Side-chain changes in a minibinder against a Sphingomonas koreensis ATPase

Our target is an ATPase from Sphingomonas koreensis, or possibly one domain of it: MTPPEHAKFIVERRLPGSPAHAFRFWAEPDLKRIWTGCHADWEELENRFAFSPGAIESVRWRMPDGQEFAVRIHYFEILAAQRIVYAYDMALGGRCISVSLVTVEFVPADGETLMRFTEQAAFLDGSDSAARIAGTHEGFDRLVLLMAEAHNA

We start from this 67-residue minibinder: SSLRKYFLEALPRMSVSSFKWLSSKFINRFKKDPEMISGLENLLKKGEIKSKEMKELVKEYIEKLKQ

Predicted structure:
């Protein structure tokens, strides 16, 4: 039995656009889905978007090896263009592998946004924060790319 | 363009799945960007792309952009 490993980490990103623009990529289902779901070879099985305090959002995929990967998000606070607070878990093959509390903050920065993403995680499967941090940066690279595309249009 | 800059900065840490999806999504924008091919070739030359699979995908993408 693997004991839980706990970690806190902060990812800061400068985003090309205003806090209101950045916030849309979290608040609007078509925009959120794009940067959080860049998995060309995964089959989406469920996508239930819900973005309000007290709401539960869920997404589930089938990976190429046949296992299911699932994320559930529980929202606690949503302040438009300013802050989002939520908890989320991840399940692999039906087994919960991690649970996290997240705070996302948006601050104006000379026509752009400084986004601060703070995660406090419990890892239940022997993984560690290094992999989670790397995956978080990869997801935010996609967010930046999509925002940059819109800005240059 | 800022899109080219961000894509080239992100590429060394992209997963294969993300690269396939994002490269396909932006192909028409990058065909209109004459510095994109040289940027990709530079990443390959400098050894910035470590995975053999990713190197092959990037080489294929360069050829698609030339078409």
């Amino acid at each position: 039995m693997t004991p839980p490993e706990h970690a806190k980490f902060i990812v800061e990103r400068r985003l090309p656009g205003s806090p209101a623009h950045a916030f849309r990529f979290w608040a609007e289902p078509d925009l959120k889905r794009i940067w959080t779901g860049c998995h060309a070879d995964w089959e989406e099985l469920e996508n239930r978007f819900a973005f309000s305090p007290g709401a539960i959002e869920s997404v589930r995929w089938r990976m190429p090896d046949g296992q299911e990967f699932a994320v559930r998000i529980h929202y606690f606070e949503i302040l438009a263009a300013q802050r989002i607070v939520y908890a989320y878990d991840m399940a692999l093959g039906g087994r919960c592998i991690s649970v996290s509390l997240v705070t996302v903050e948006f601050v104006p920065a000379d026509g752009e946004t400084l986004m601060r993403f703070t995660e406090q995680a419990a890892f239940l499967d022997g993984s560690d924060s290094a992999a989670r941090i790397a995956g978080t940066h990869e997801g935010f690279d996609r967010l930046v790319l999509l925002m940059a595309e819109a800005h240059n249009a | 363009s800022s899109l080219r800059k961000y894509f080239l900065e992100a590429l060394p840490r992209m997963s294969v799945s993300s690269f396939k999806w994002l490269s396909s999504k932006f192909i028409n924008r990058f065909k209109k960007d004459p510095e994109m091919i040289s940027g990709l070739e530079n990443l390959l030359k400098k050894g910035e792309i470590k995975s053999k699979e990713m190197k092959e995908l990037v080489k294929e993408y360069i050829e698609k952009l030339k078409q």

The site lies mainly along a target helix that carries Glu138, Asp141, Arg142, Val144, Leu145, Leu146, Ala148 and Glu149, a mixture of charged and nonpolar side chains. The binder lays its first two helices against it. The first also reaches target Pro16, on a strand, and the second reaches target Ile34 and Cys38. Every structure and binding effect we discuss is computed, not measured. Each candidate is made from, and compared with, the best design so far, which we call the parent.

1. We begin with p.Lys25Val, in the binder's second helix. The lysine rests against target Leu146 and forms a salt bridge with Glu149. Computed binding goes down sharply. Valine makes no lasting contact with the target, probably because it is too short to reach either partner. We keep the starting design.

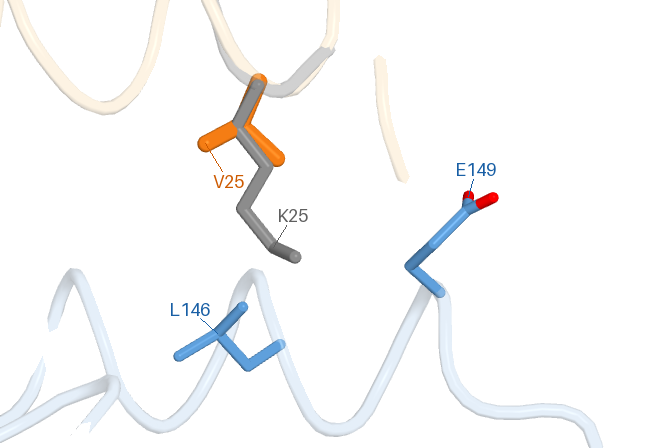
The p.Lys25Val substitution beside target Leu146 and Glu149, with the old side chain gray, the new one orange and target residues blue. Each close-up shows one of several predicted models, with close polar atoms joined by dashes; the description keeps to bonds found in a majority of the models.

2. In the same helix, p.Leu22Ile replaces a leucine that lies against target Arg142 and Leu145. This candidate is predicted to bind more weakly. Isoleucine holds Leu145 but lets go of Arg142, and the binder also loses the hydrogen bond from Ser18 to target Glu138 and the salt bridge from Lys25 to target Glu149. The two isomers are equally large, so shape is the likely cause: isoleucine branches right next to the backbone and may seat the helix differently.

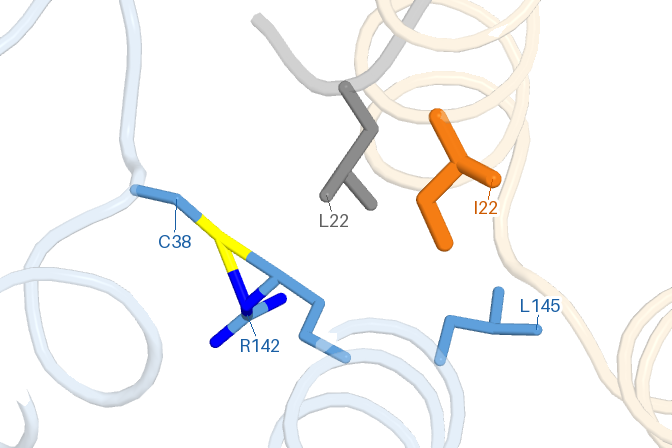
Position 22 in p.Leu22Ile, with target Cys38, Arg142 and Leu145.

3. Now we move to the first helix for p.Tyr6Val. The tyrosine ring sits among target Pro16, Val144 and Ala148. The candidate comes out far behind in the prediction. Its placement on the target is too uncertain for us to read contacts. A reasonable inference is that a small, branched side chain cannot span this nonpolar patch between strand and helix.

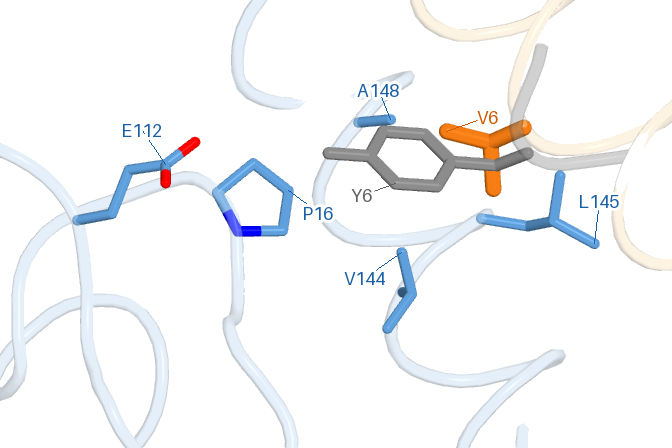
The p.Tyr6Val substitution near target Pro16, Val144 and Ala148.

4. Next is p.Leu3Gln + p.Tyr6Trp. Binder Leu3 leans on target Leu145 and Glu149, while Tyr6 covers Pro16, Val144 and Ala148. Predicted binding is greatly reduced, and again no reliable arrangement of the complex emerges. Glutamine may be too polar beside Leu145, or tryptophan too bulky for the tyrosine's place, but we cannot divide the blame between them.

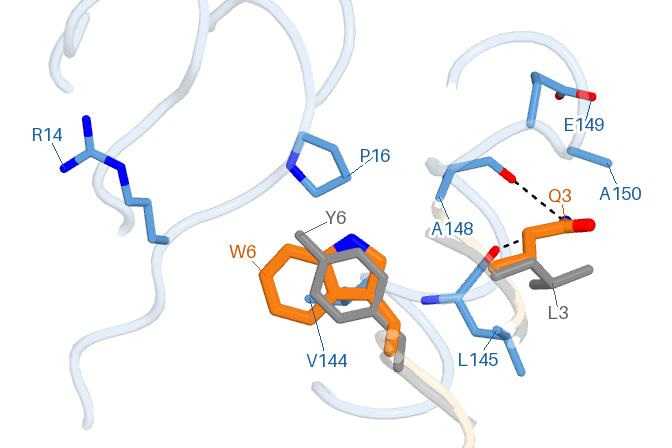
Both substitutions of p.Leu3Gln + p.Tyr6Trp, with target residues including Pro16, Val144, Leu145 and Glu149.

5. With p.Leu3Thr + p.Lys25Met we change both helices. Leu3 touches target Leu145 and Glu149, and Lys25 touches Leu146 while pairing with Glu149. Predicted binding is essentially unchanged, so the parent stays. Threonine keeps Leu145 and hydrogen-bonds to Glu149, methionine keeps Leu146, and binder Arg29 settles against Glu149. Compared with valine, methionine suggests that reach matters at position 25 and that its charge can be spared, although the threonine could be offsetting a cost.

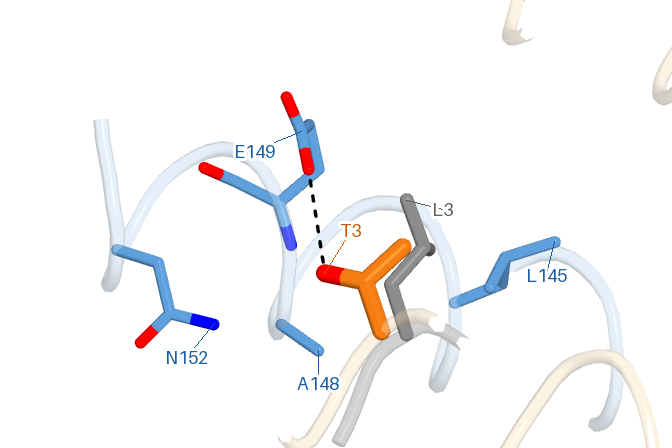
The p.Leu3Thr substitution beside target Leu145, Ala148 and Glu149.

6. Consider p.Arg13Lys, in the first helix. The binder's arginine lies against target Asp141 and forms a salt bridge with it, but is also close to the target's own Arg13. Computed binding goes up, and this becomes the parent. The lysine has no steady partner on the target. Elsewhere, binder Lys5 gains a salt bridge to target Glu112, Tyr6 meets that same glutamate and Ser15 presses against Glu138, while Ser18 loses its hydrogen bonds and Ala10 leaves Asp141. Relieving the repulsion between the arginines, and letting the binder resettle, may be worth more than the bridge to Asp141.

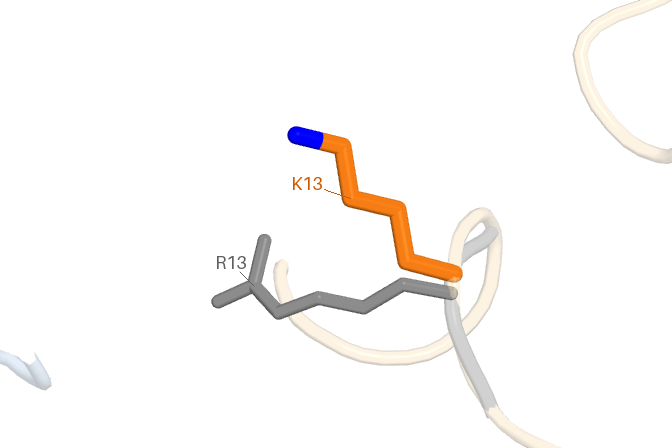
The p.Arg13Lys substitution, with the old binder laid onto the new pose and no target residue near enough to be drawn.

7. The same exchange in the second helix gives p.Arg29Lys. Here the arginine only grazes target Glu149. The candidate is predicted to bind more tightly, and we carry Lys29 forward along with Lys13. Lysine lies against Glu149 and forms a salt bridge with it. Since the charge is the same, the gain probably comes from geometry, with the shorter side chain placing its charged tip better.

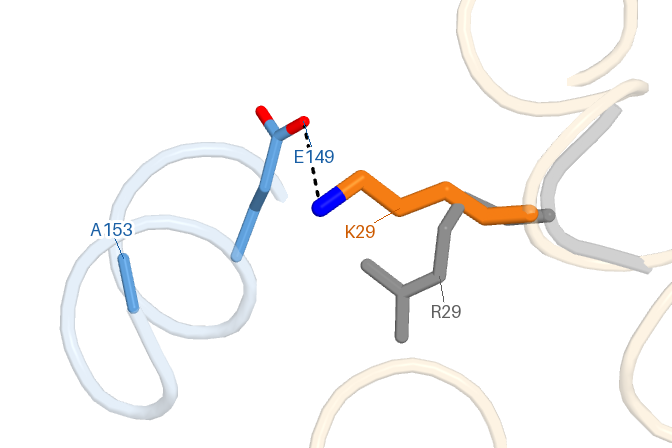
Position 29 in p.Arg29Lys, with target Glu149 and Ala153.

8. One turn earlier, p.Phe26Trp replaces a ring that rests on target Leu145 and Glu149. Predicted binding is much reduced. Tryptophan retains both partners and even adds a hydrogen bond to Glu149, and binder Ser18 recovers its hydrogen bonds. However, binder Leu22 comes away from target Asp141 and Leu145, and Lys5 loses its bridge to Glu112. The larger ring seems to disturb its neighbours' fit, which the new polar contacts do not repay.

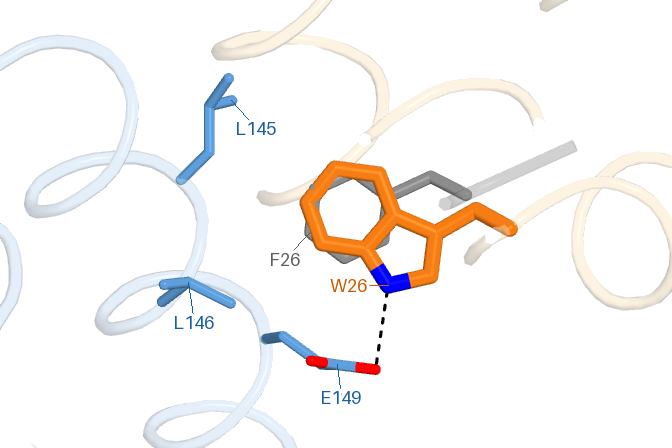
The p.Phe26Trp substitution beside target Leu145, Leu146 and Glu149.

9. Our next candidate is p.Tyr6Lys + p.Ser51Asp. In the current parent, Tyr6 covers target Pro16, Val144 and Ala148 and hydrogen-bonds to Glu112, while Ser51, in a binder loop, has no regular contact with the target. Computed binding goes down steeply. Lysine still reaches Pro16 and Val144 but gives up Ala148 and the hydrogen bond, and binder Lys5 parts from Glu112. Asp51 stays out of the interface. A flexible, charged chain standing in for a ring is the likelier culprit, though the pair does not prove it.

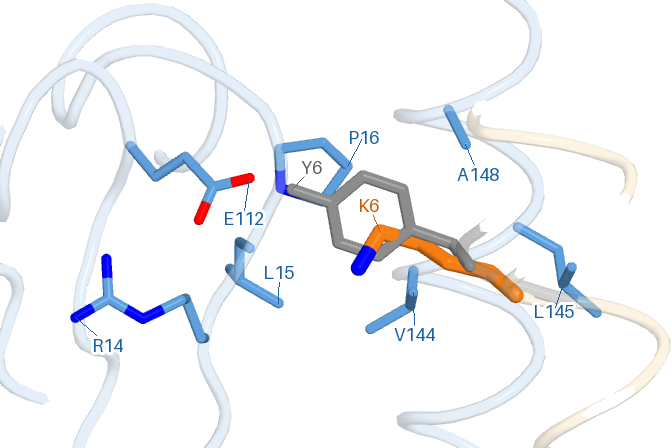
The p.Tyr6Lys substitution among target Pro16, Glu112, Val144 and Ala148.

10. With p.Lys13Arg we restore the original residue, replacing a lysine that holds no steady contact. The candidate comes out behind in the prediction. Arginine regains its salt bridge with target Asp141 and its closeness to target Arg13, while binder Lys5 loses Glu112 and Leu22 loses Asp141. This mirrors candidate 6 and supports the idea that a salt bridge can be a poor bargain beside a like charge. Lys13 stays.

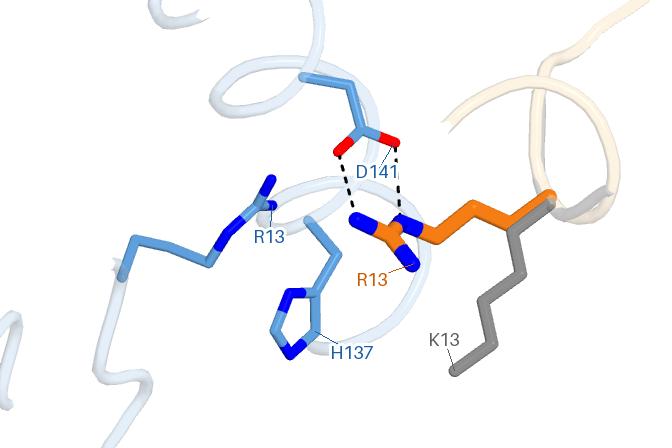
The p.Lys13Arg substitution near target Arg13, His137 and Asp141, with the old binder laid onto the new pose.

11. In p.Leu3Phe, the leucine being replaced now touches target Leu145 alone. The result is predicted to bind far more weakly, and the binder finds no dependable position on the target. We have no contacts to explain this. Given that threonine was accommodated in candidate 5, a rigid ring may simply need more room than there is.

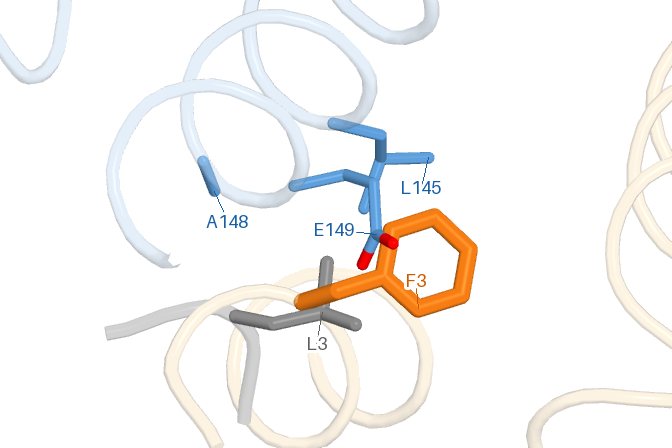
Position 3 in p.Leu3Phe, with target Leu145, Ala148 and Glu149.

12. The substitution p.Tyr6Phe removes only a hydroxyl from the residue that covers target Pro16, Val144 and Ala148 and hydrogen-bonds to Glu112. Computed binding goes down by a wide margin. Phenylalanine keeps the nonpolar contacts, and binder Leu3 gains target Ala148, but the hydrogen bond is gone. That bond plausibly helps locate the first helix in this parent, although it may not account for the whole drop.

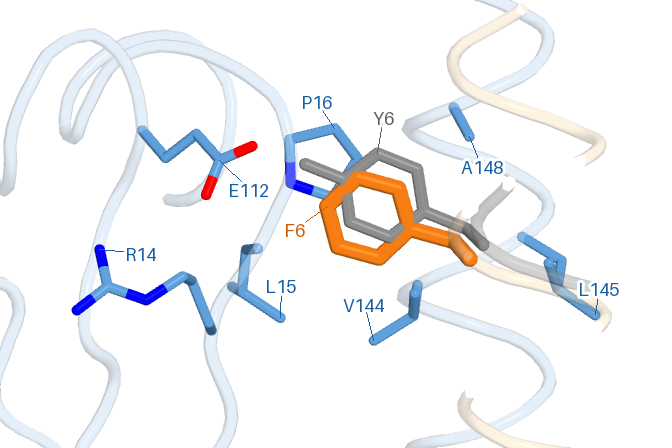
The p.Tyr6Phe substitution among target Pro16, Glu112, Val144 and Ala148.

13. Now take p.Tyr6Phe + p.Leu22Gln. Tyr6 has the contacts just described, and Leu22 rests on target Asp141, Arg142 and Leu145. The prediction puts this candidate about level with the parent, which we keep. Phe6 now also reaches target Leu15 and Glu112. Gln22 holds Arg142 and Leu145, binder Ser18 hydrogen-bonds to target Asp141, and Lys25 slips off Leu146. Comparison with candidate 12 shows that glutamine makes up for the phenylalanine's predicted loss, perhaps by letting the ring seat more fully. So the hydroxyl's value depends on its context, and position 22 can accept a polar residue, at least alongside Phe6.

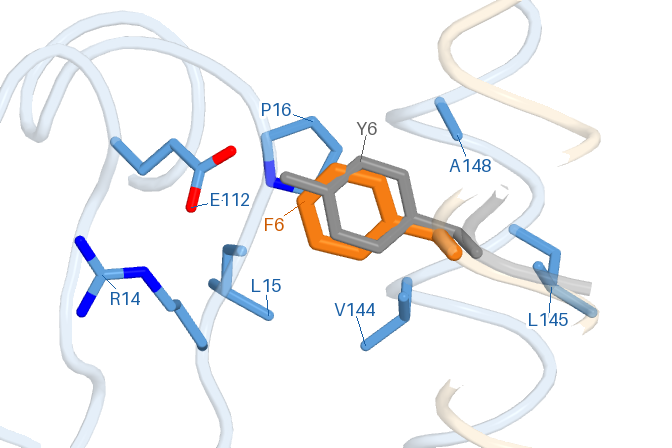
The p.Tyr6Phe substitution in the paired candidate, with target Leu15, Pro16, Glu112, Val144 and Ala148.

14. We turn to p.Ser2Leu + p.Lys25Arg. Ser2, at the start of the first helix, just brushes target Pro16, Ala148 and Asn152. Lys25 in this parent lies on Leu146 without a salt bridge. Predicted binding is improved, and both substitutions enter the parent. Leucine packs against Ala148 and His151, extending the nonpolar contact, while arginine keeps Leu146 and bridges to Glu149. Either could explain the gain, and neither is tested alone.

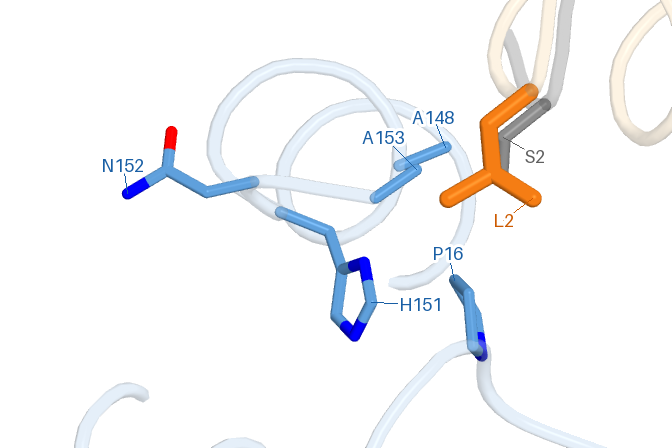
The p.Ser2Leu substitution near target Pro16, Ala148, His151 and Asn152.

15. In the first helix, p.Phe7His exchanges a ring that sits on target Leu145. This one comes out well behind in the prediction. Histidine still touches Leu145, and binder Trp21 even picks up target Leu146, so the contacts alone do not explain the loss. Presumably a smaller, more polar ring covers the leucine less well and pays a price for shedding water.

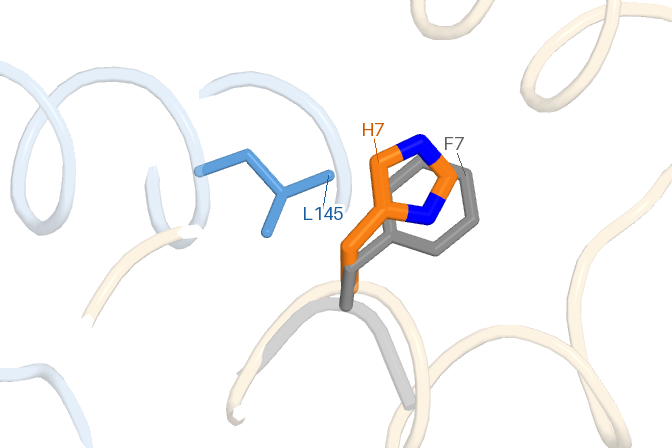
The p.Phe7His substitution against target Leu145.

16. Along the same helix, p.Ala10Tyr replaces an alanine that by now makes no consistent contact. Computed binding stays about the same, and the parent is retained. Tyrosine lies against target Arg13 and Val144 and hydrogen-bonds to the backbone of Arg14. There is evidently room for it, but the cost of immobilizing a large side chain may cancel what it adds.

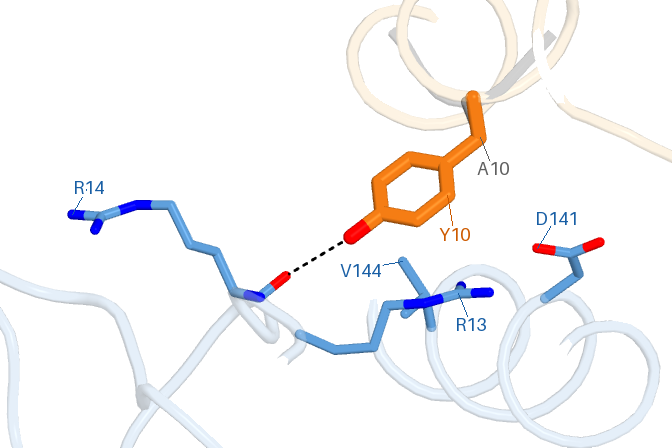
Position 10 in p.Ala10Tyr, with target Arg13, Arg14, Asp141 and Val144.

The best design overall is candidate 14, carrying p.Ser2Leu + p.Arg13Lys + p.Lys25Arg + p.Arg29Lys. It is predicted to bind far more tightly than the starting design, and its modelled interface is a confident one.

Here is its sequence: SLLRKYFLEALPKMSVSSFKWLSSRFINKFKKDPEMISGLENLLKKGEIKSKEMKELVKEYIEKLKQ

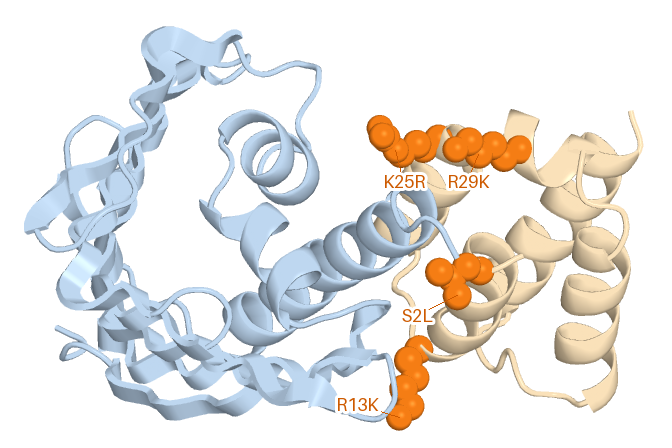
The whole final complex, with the target pale blue, the binder pale orange and the side chains that differ from the start as orange spheres.

So what does this target want? The predictions favor a closely fitted nonpolar cluster around target Leu145, supplied by binder Leu3, Phe7, Leu22 and Phe26. They favor tyrosine at binder position 6, covering target Pro16, Val144 and Ala148 and bonding to Glu112, with phenylalanine keeping pace only alongside Gln22. Toward target Glu149, they favor lysine at position 29 and a long side chain at 25 that also reaches Leu146. Arginine serves there, in company with a leucine at position 2 against target Ala148 and His151. Binder Trp21, on target Ile34 and Arg142, and Ser15 and Ser17, bonding to Glu138, complete the interface, but remain untested.

The predictions disfavor larger rings at binder positions 3 and 26, histidine at 7, and side chains branched near the backbone at 6, 22 and 25. They also disfavor arginine at 13, where it approaches the target's Arg13. On this surface, an added contact seems to help only when the rest of the interface still fits.